# Side-chain choices in a minibinder against a DUF3168 protein

Target, a DUF3168 domain-containing protein from Pseudomonadota: MTESQIYSLIGDLAGGQVYPYVVPLNAQGEPSVSPPWVVFTVVSEVFGDTLCGPAEENSTLQIDVYSRTTDEARSIREQVATALESLQFTQLNKTNGYETDTGLYRATLEIQSQQ

Starting minibinder, 74 residues: QKEAEMDALIEKLRELKERIEEYLARFERKKKRLLRAGDFDGLARARARSERLLQKDEDKAAAYAAEMRAVHAQ

The site on the target comprised a helix (Glu3 to Asp12), a short strand carrying Tyr19 and Pro20, and a loop from Tyr21 to Gly29. Two binder helices lay across it. Every structure and outcome here was a prediction, with no experimental measurement behind it.

Each design was made from, and compared with, the best sequence up to that point, called the template. Substitutions always refer to the binder.

## Along the target's helix and strand

The predicted affinity conferred by Met6→Gly trailed far behind that of the starting template. Met6 had rested against target Ser4 and Tyr7, and with glycine no reliable binding mode emerged. Glycine removes that packing and also favors helices poorly, so either effect could have contributed.

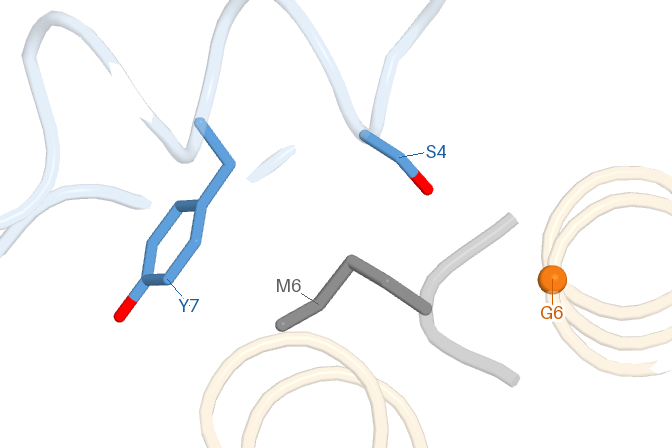
Met6→Gly, with the old side chain in gray, the new residue in orange, and target Ser4 and Tyr7 in blue. These views use one predicted model apiece and draw its polar contacts as dashes; the text follows the consensus of the predictions, so the two can differ.

Taken alone, the His72→Ser variant was predicted to bind less tightly than the template. His72 had packed against target Tyr7 and Ser8 and hydrogen-bonded to Asp12. The variant could not be placed with confidence, perhaps because serine was too short to cover the tyrosine.

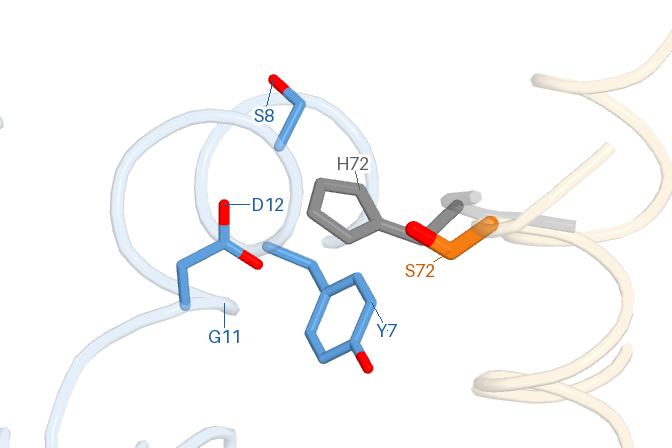
His72→Ser beside target Tyr7, Ser8, Gly11 and Asp12.

After Arg69→Lys, the binder showed rough parity with the template in computed affinity. Arginine had made a salt bridge to target Asp12 and hydrogen bonds to Tyr7 and the Gly11 backbone, whereas lysine only grazed Tyr7, Gly16 and Tyr19. That polar network apparently added little, possibly because water competes for such partners. Arg69 stayed.

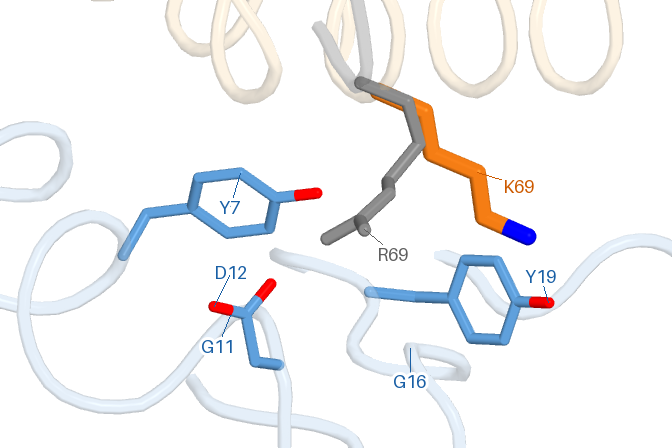
Arg69→Lys with target Tyr7, Gly11, Asp12, Gly16 and Tyr19.

Lys17→Gly + Arg69→Lys, when placed in the template, left predicted binding about where it was. Lys17 had lain against target Tyr21 and Val22, while glycine merely brushed Val22. Lys69 again lacked arginine's polar bonds, and binder Glu51 picked up target Ala27. Neither original side chain seemed essential, but the pair was not adopted.

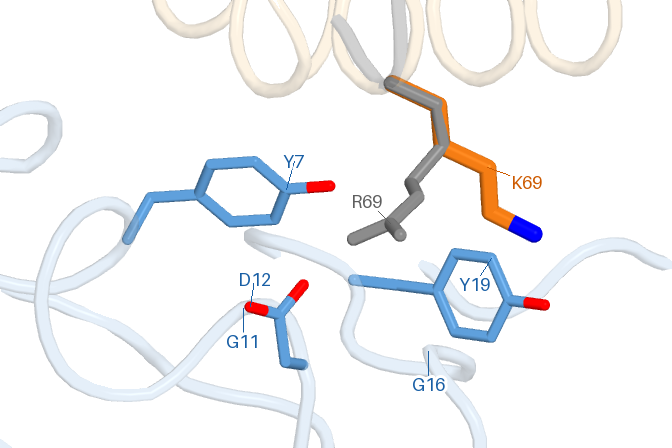
Arg69→Lys in the double substitution, near target Tyr7, Asp12 and Tyr19.

For the binder carrying Met68→Leu, modelled association was strongly favored over the template. Both side chains packed against target Tyr7 and Pro20, and the only addition was binder Asp7 settling against target Ser4, so the contacts hardly explained so large a gain. Leucine is less flexible and may have fitted between the two rings at lower cost. This became the template.

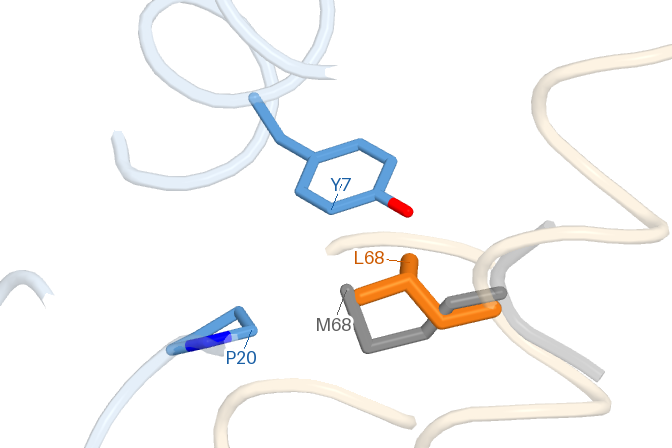
Met68→Leu against target Tyr7 and Pro20.

## Facing the target's loop

Predicted affinity after Ala61→Val stood above that of the template. Alanine had touched only target Val22; valine also reached Pro24, and binder Leu13 gained contact with target Val22. A little more hydrocarbon probably suited this nonpolar stretch, and Val61 was carried forward.

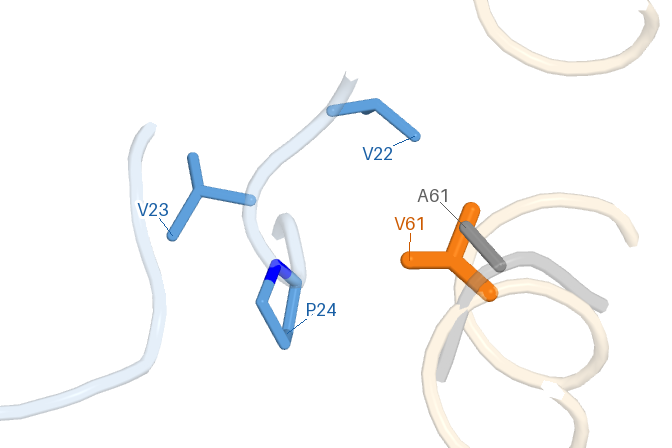
Ala61→Val beside target Val22, Val23 and Pro24.

The computed affinity conferred by Val61→Met fell short of the template's. Methionine kept target Val22 and Pro24 and added Tyr19 and Val23, but binder Ala65 lost its contact with target Tyr19. The longer chain may have crowded its neighbor, so touching more residues brought no advantage. Valine remained.

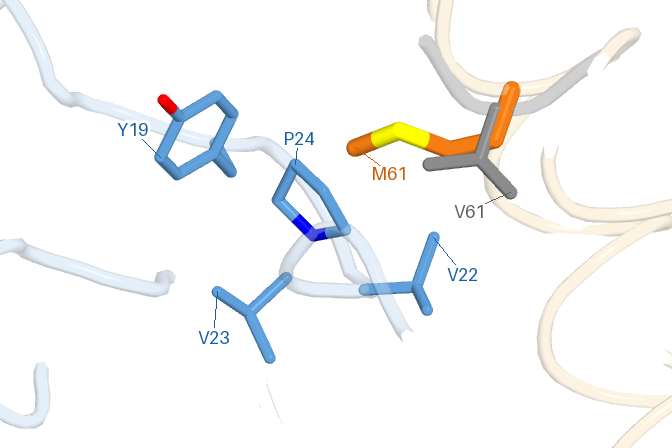
Val61→Met among target Tyr19, Val22, Val23 and Pro24.

On its own, the Glu58→Ser variant was expected to bind more tightly than the template. Glutamate had simply leaned on target Leu25 in that template, while serine kept the contact and hydrogen-bonded to the Leu25 backbone. A short hydroxyl side chain plausibly matched the nearby loop better than a long, charged one. Ser58 joined the template.

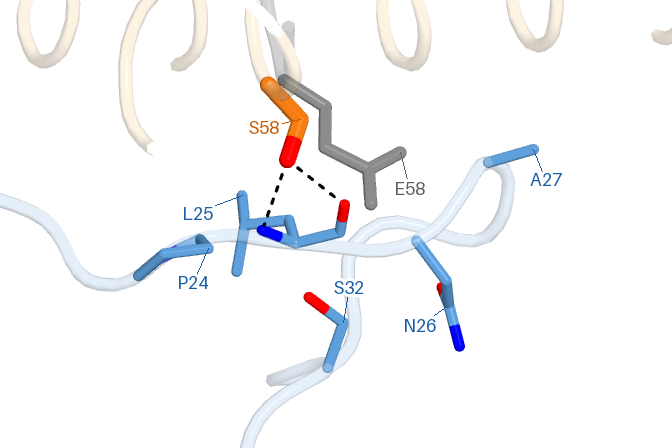
Glu58→Ser near target Pro24, Leu25, Asn26 and Ala27.

## Around target Pro20, Tyr21 and Tyr7

Ile10→Arg, when placed in the template, shifted predicted binding very unfavorably. Ile10 had sat against target Glu3, Pro20 and Tyr21, and the arginine variant gave no trustworthy pose. Although target Glu3 offered an opposite charge, the two rings probably needed a compact nonpolar partner.

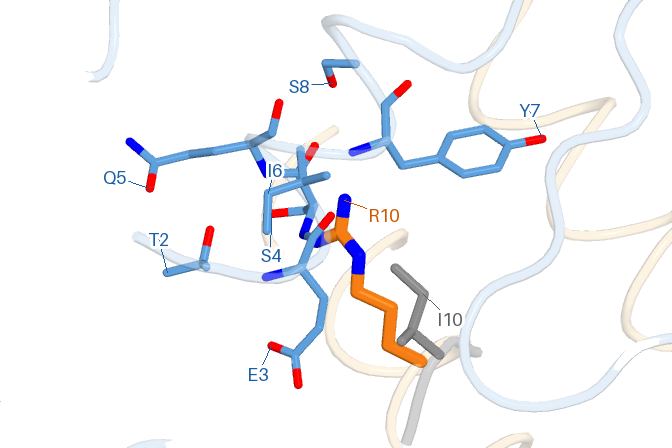
Ile10→Arg laid onto the earlier design's pose, with target Thr2 through Ser8.

For the binder carrying Leu13→Phe, modelled association was on par with the template. Leucine had contacted target Pro20 and Val22, and phenylalanine contacted Pro20 and Tyr21. Binder Val61 gained target Val23, while binder Leu54 lost target Ala27. This looked like an even exchange of nonpolar contacts, and Leu13 stayed.

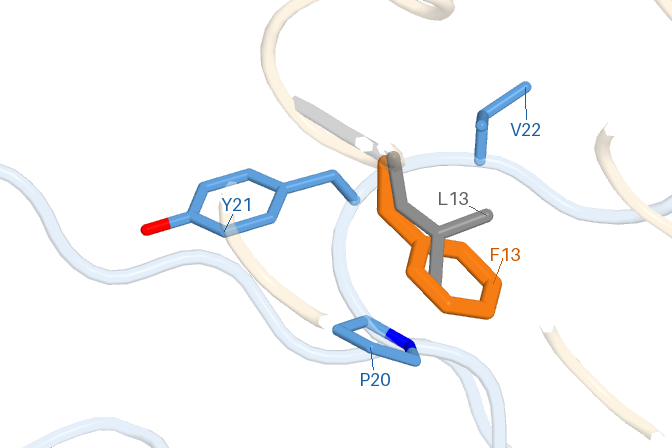
Leu13→Phe beside target Pro20, Tyr21 and Val22.

Computed affinity after His72→Asn stood about level with the template's. Asparagine still packed against target Tyr7 but gave up Ser8 and the hydrogen bond to Asp12. Together with the serine result on an earlier template, this suggested that reaching the tyrosine mattered more than the hydrogen bond. His72 was retained.

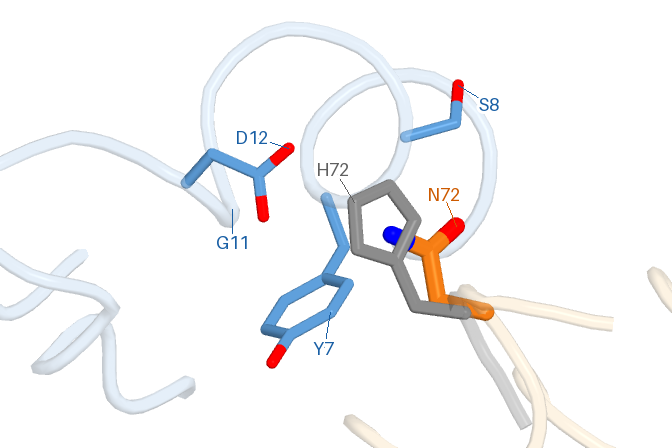
His72→Asn with target Tyr7, Ser8, Gly11 and Asp12.

## From target Tyr19 to Gly29

The predicted affinity conferred by Ile20→Tyr trailed that of the template. Isoleucine had packed against target Leu25, and tyrosine touched both Leu25 and Val22. The contacts did not explain the loss, though a bulky ring with a polar tip may have fitted awkwardly. Ile20 was kept.

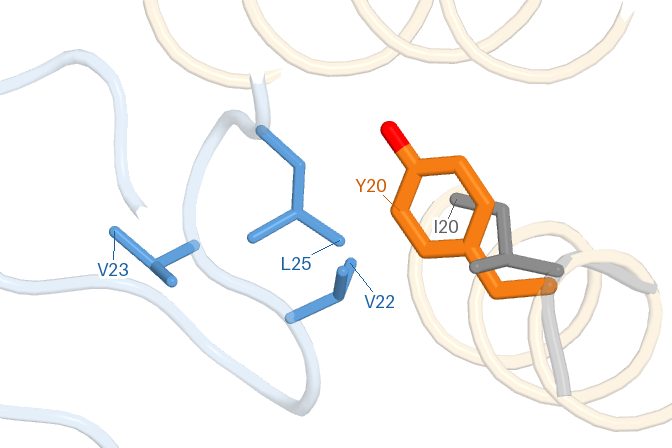
Ile20→Tyr near target Val22, Val23 and Leu25.

The Leu54→Val + Ala65→His variant was predicted to bind more tightly than the template. Val54 touched target Ala27, as leucine had. His65 kept alanine's contact with target Tyr19, added Pro24 and hydrogen-bonded to the Val22 backbone.

Elsewhere, binder Leu24 reached target Gly29, binder Gln55 reached target Ala27, and binder Arg69 regained its hydrogen bond to target Tyr7. Binder Leu13 and Val61 lost target Pro20 and Pro24, respectively. The new backbone bond was a tempting explanation, but neither substitution was tried alone, so the credit belonged to the pair. Both entered the template.

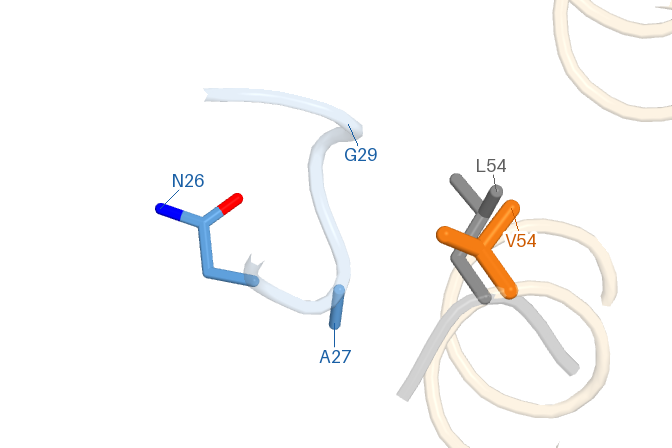
Leu54→Val in the double substitution, with target Asn26, Ala27 and Gly29.

## The target's helix and the binder's free surface

After Asp7→Thr, the binder showed near parity with the template in modelled affinity. Aspartate had hydrogen-bonded to the side chain and backbone of target Ser4, but sat close to the like charge of target Glu3. Threonine only skimmed Ser4. Lost bonds and relieved repulsion may have cancelled, and Asp7 stayed.

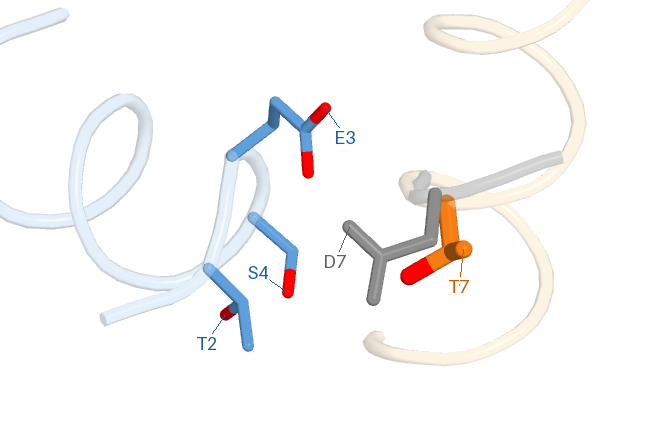
Asp7→Thr beside target Thr2, Glu3 and Ser4.

Leu68→Phe, placed in the template, shifted computed binding sharply for the worse. Phenylalanine still contacted target Tyr7 and Pro20, but binder Met6 lost target Tyr7, and binder Asp7 lost its hydrogen bonds to target Ser4. New hydrogen bonds from binder Arg14 and Lys17 to target Tyr21, and packing of binder His65 on target Pro20, did not compensate. The ring was probably too large and nudged the binder off the target's helix. Leucine remained.

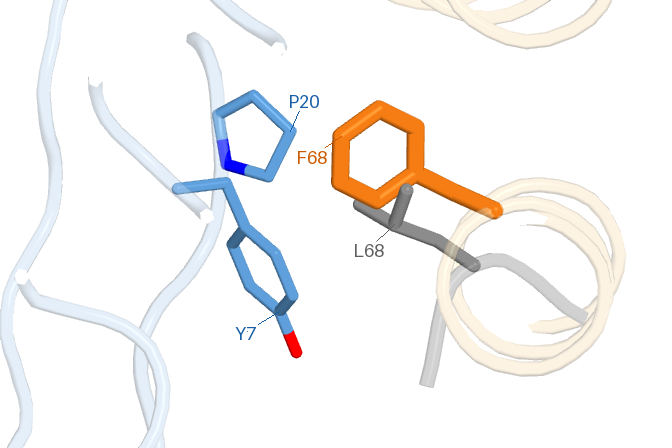
Leu68→Phe against target Tyr7 and Pro20.

For the binder carrying Glu3→Arg, predicted association was comparable to the template's. The binder's glutamate had scarcely reached target Ser4, whereas arginine packed against Ser4 and Gln5 and hydrogen-bonded to Ser8. Such edge contacts may only have repaid the cost of ordering a long side chain, and the change was not kept.

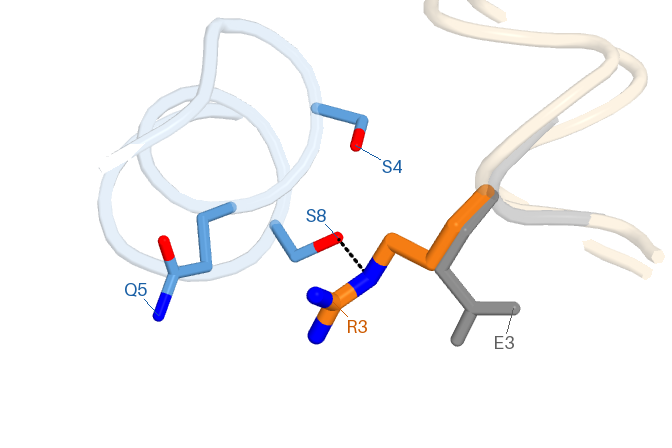
Binder Glu3→Arg with target Ser4, Gln5 and Ser8.

Expected affinity after Arg49→Glu stood roughly level with the template's. Neither residue made lasting contact with the target, which probably explained why reversing the charge mattered so little. The template was unchanged.

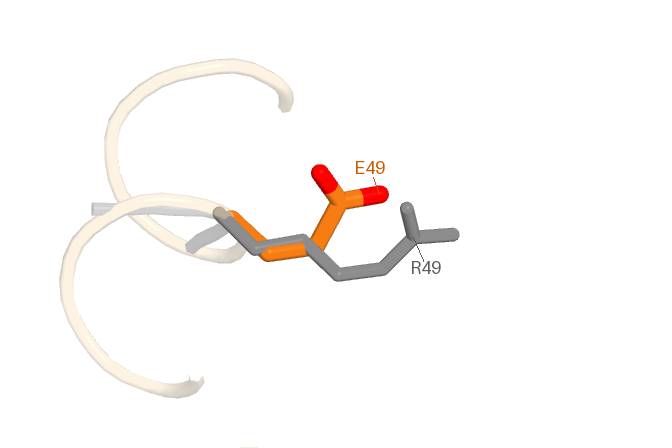
Arg49→Glu, with no target residue close enough to be drawn.

## The interface as a whole

The best design carried Leu54→Val + Glu58→Ser + Ala61→Val + Ala65→His + Met68→Leu. It was predicted to bind far better than the start, with a confidently modelled interface.

Its sequence: QKEAEMDALIEKLRELKERIEEYLARFERKKKRLLRAGDFDGLARARARSERLVQKDSDKVAAYHAELRAVHAQ

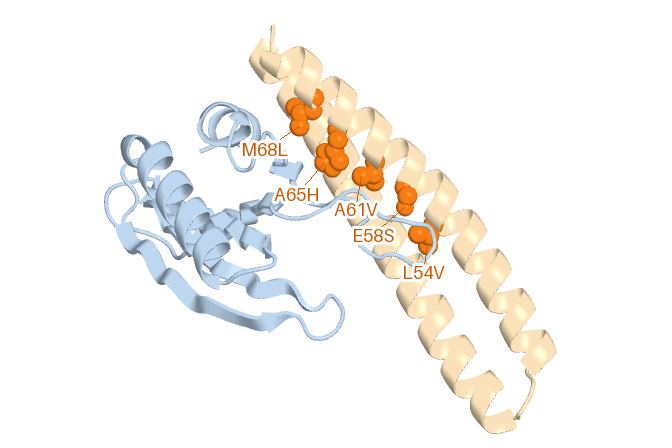
The final complex, with the target in pale blue, the binder in pale orange and side chains that differ from the start as orange spheres.

The predictions favored well-sized nonpolar side chains around target Tyr7, Pro20 and Tyr21, supplied by binder Met6, Ile10 and Leu68. Along the target's loop they favored modest side chains, namely binder Ile20, Val61 and a Ser58 able to bond to the backbone, together with the Val54 and His65 pair. Binder position 72 appeared to need enough reach to cover target Tyr7, which histidine or asparagine provided.

The substitutions tried at binder positions 3, 7, 13, 17, 49 and 69 made little predicted difference. What the predictions disfavored was glycine at 6, serine at 72, arginine at 10, and oversized residues at 20, 61 and especially 68, even when those brought extra contacts.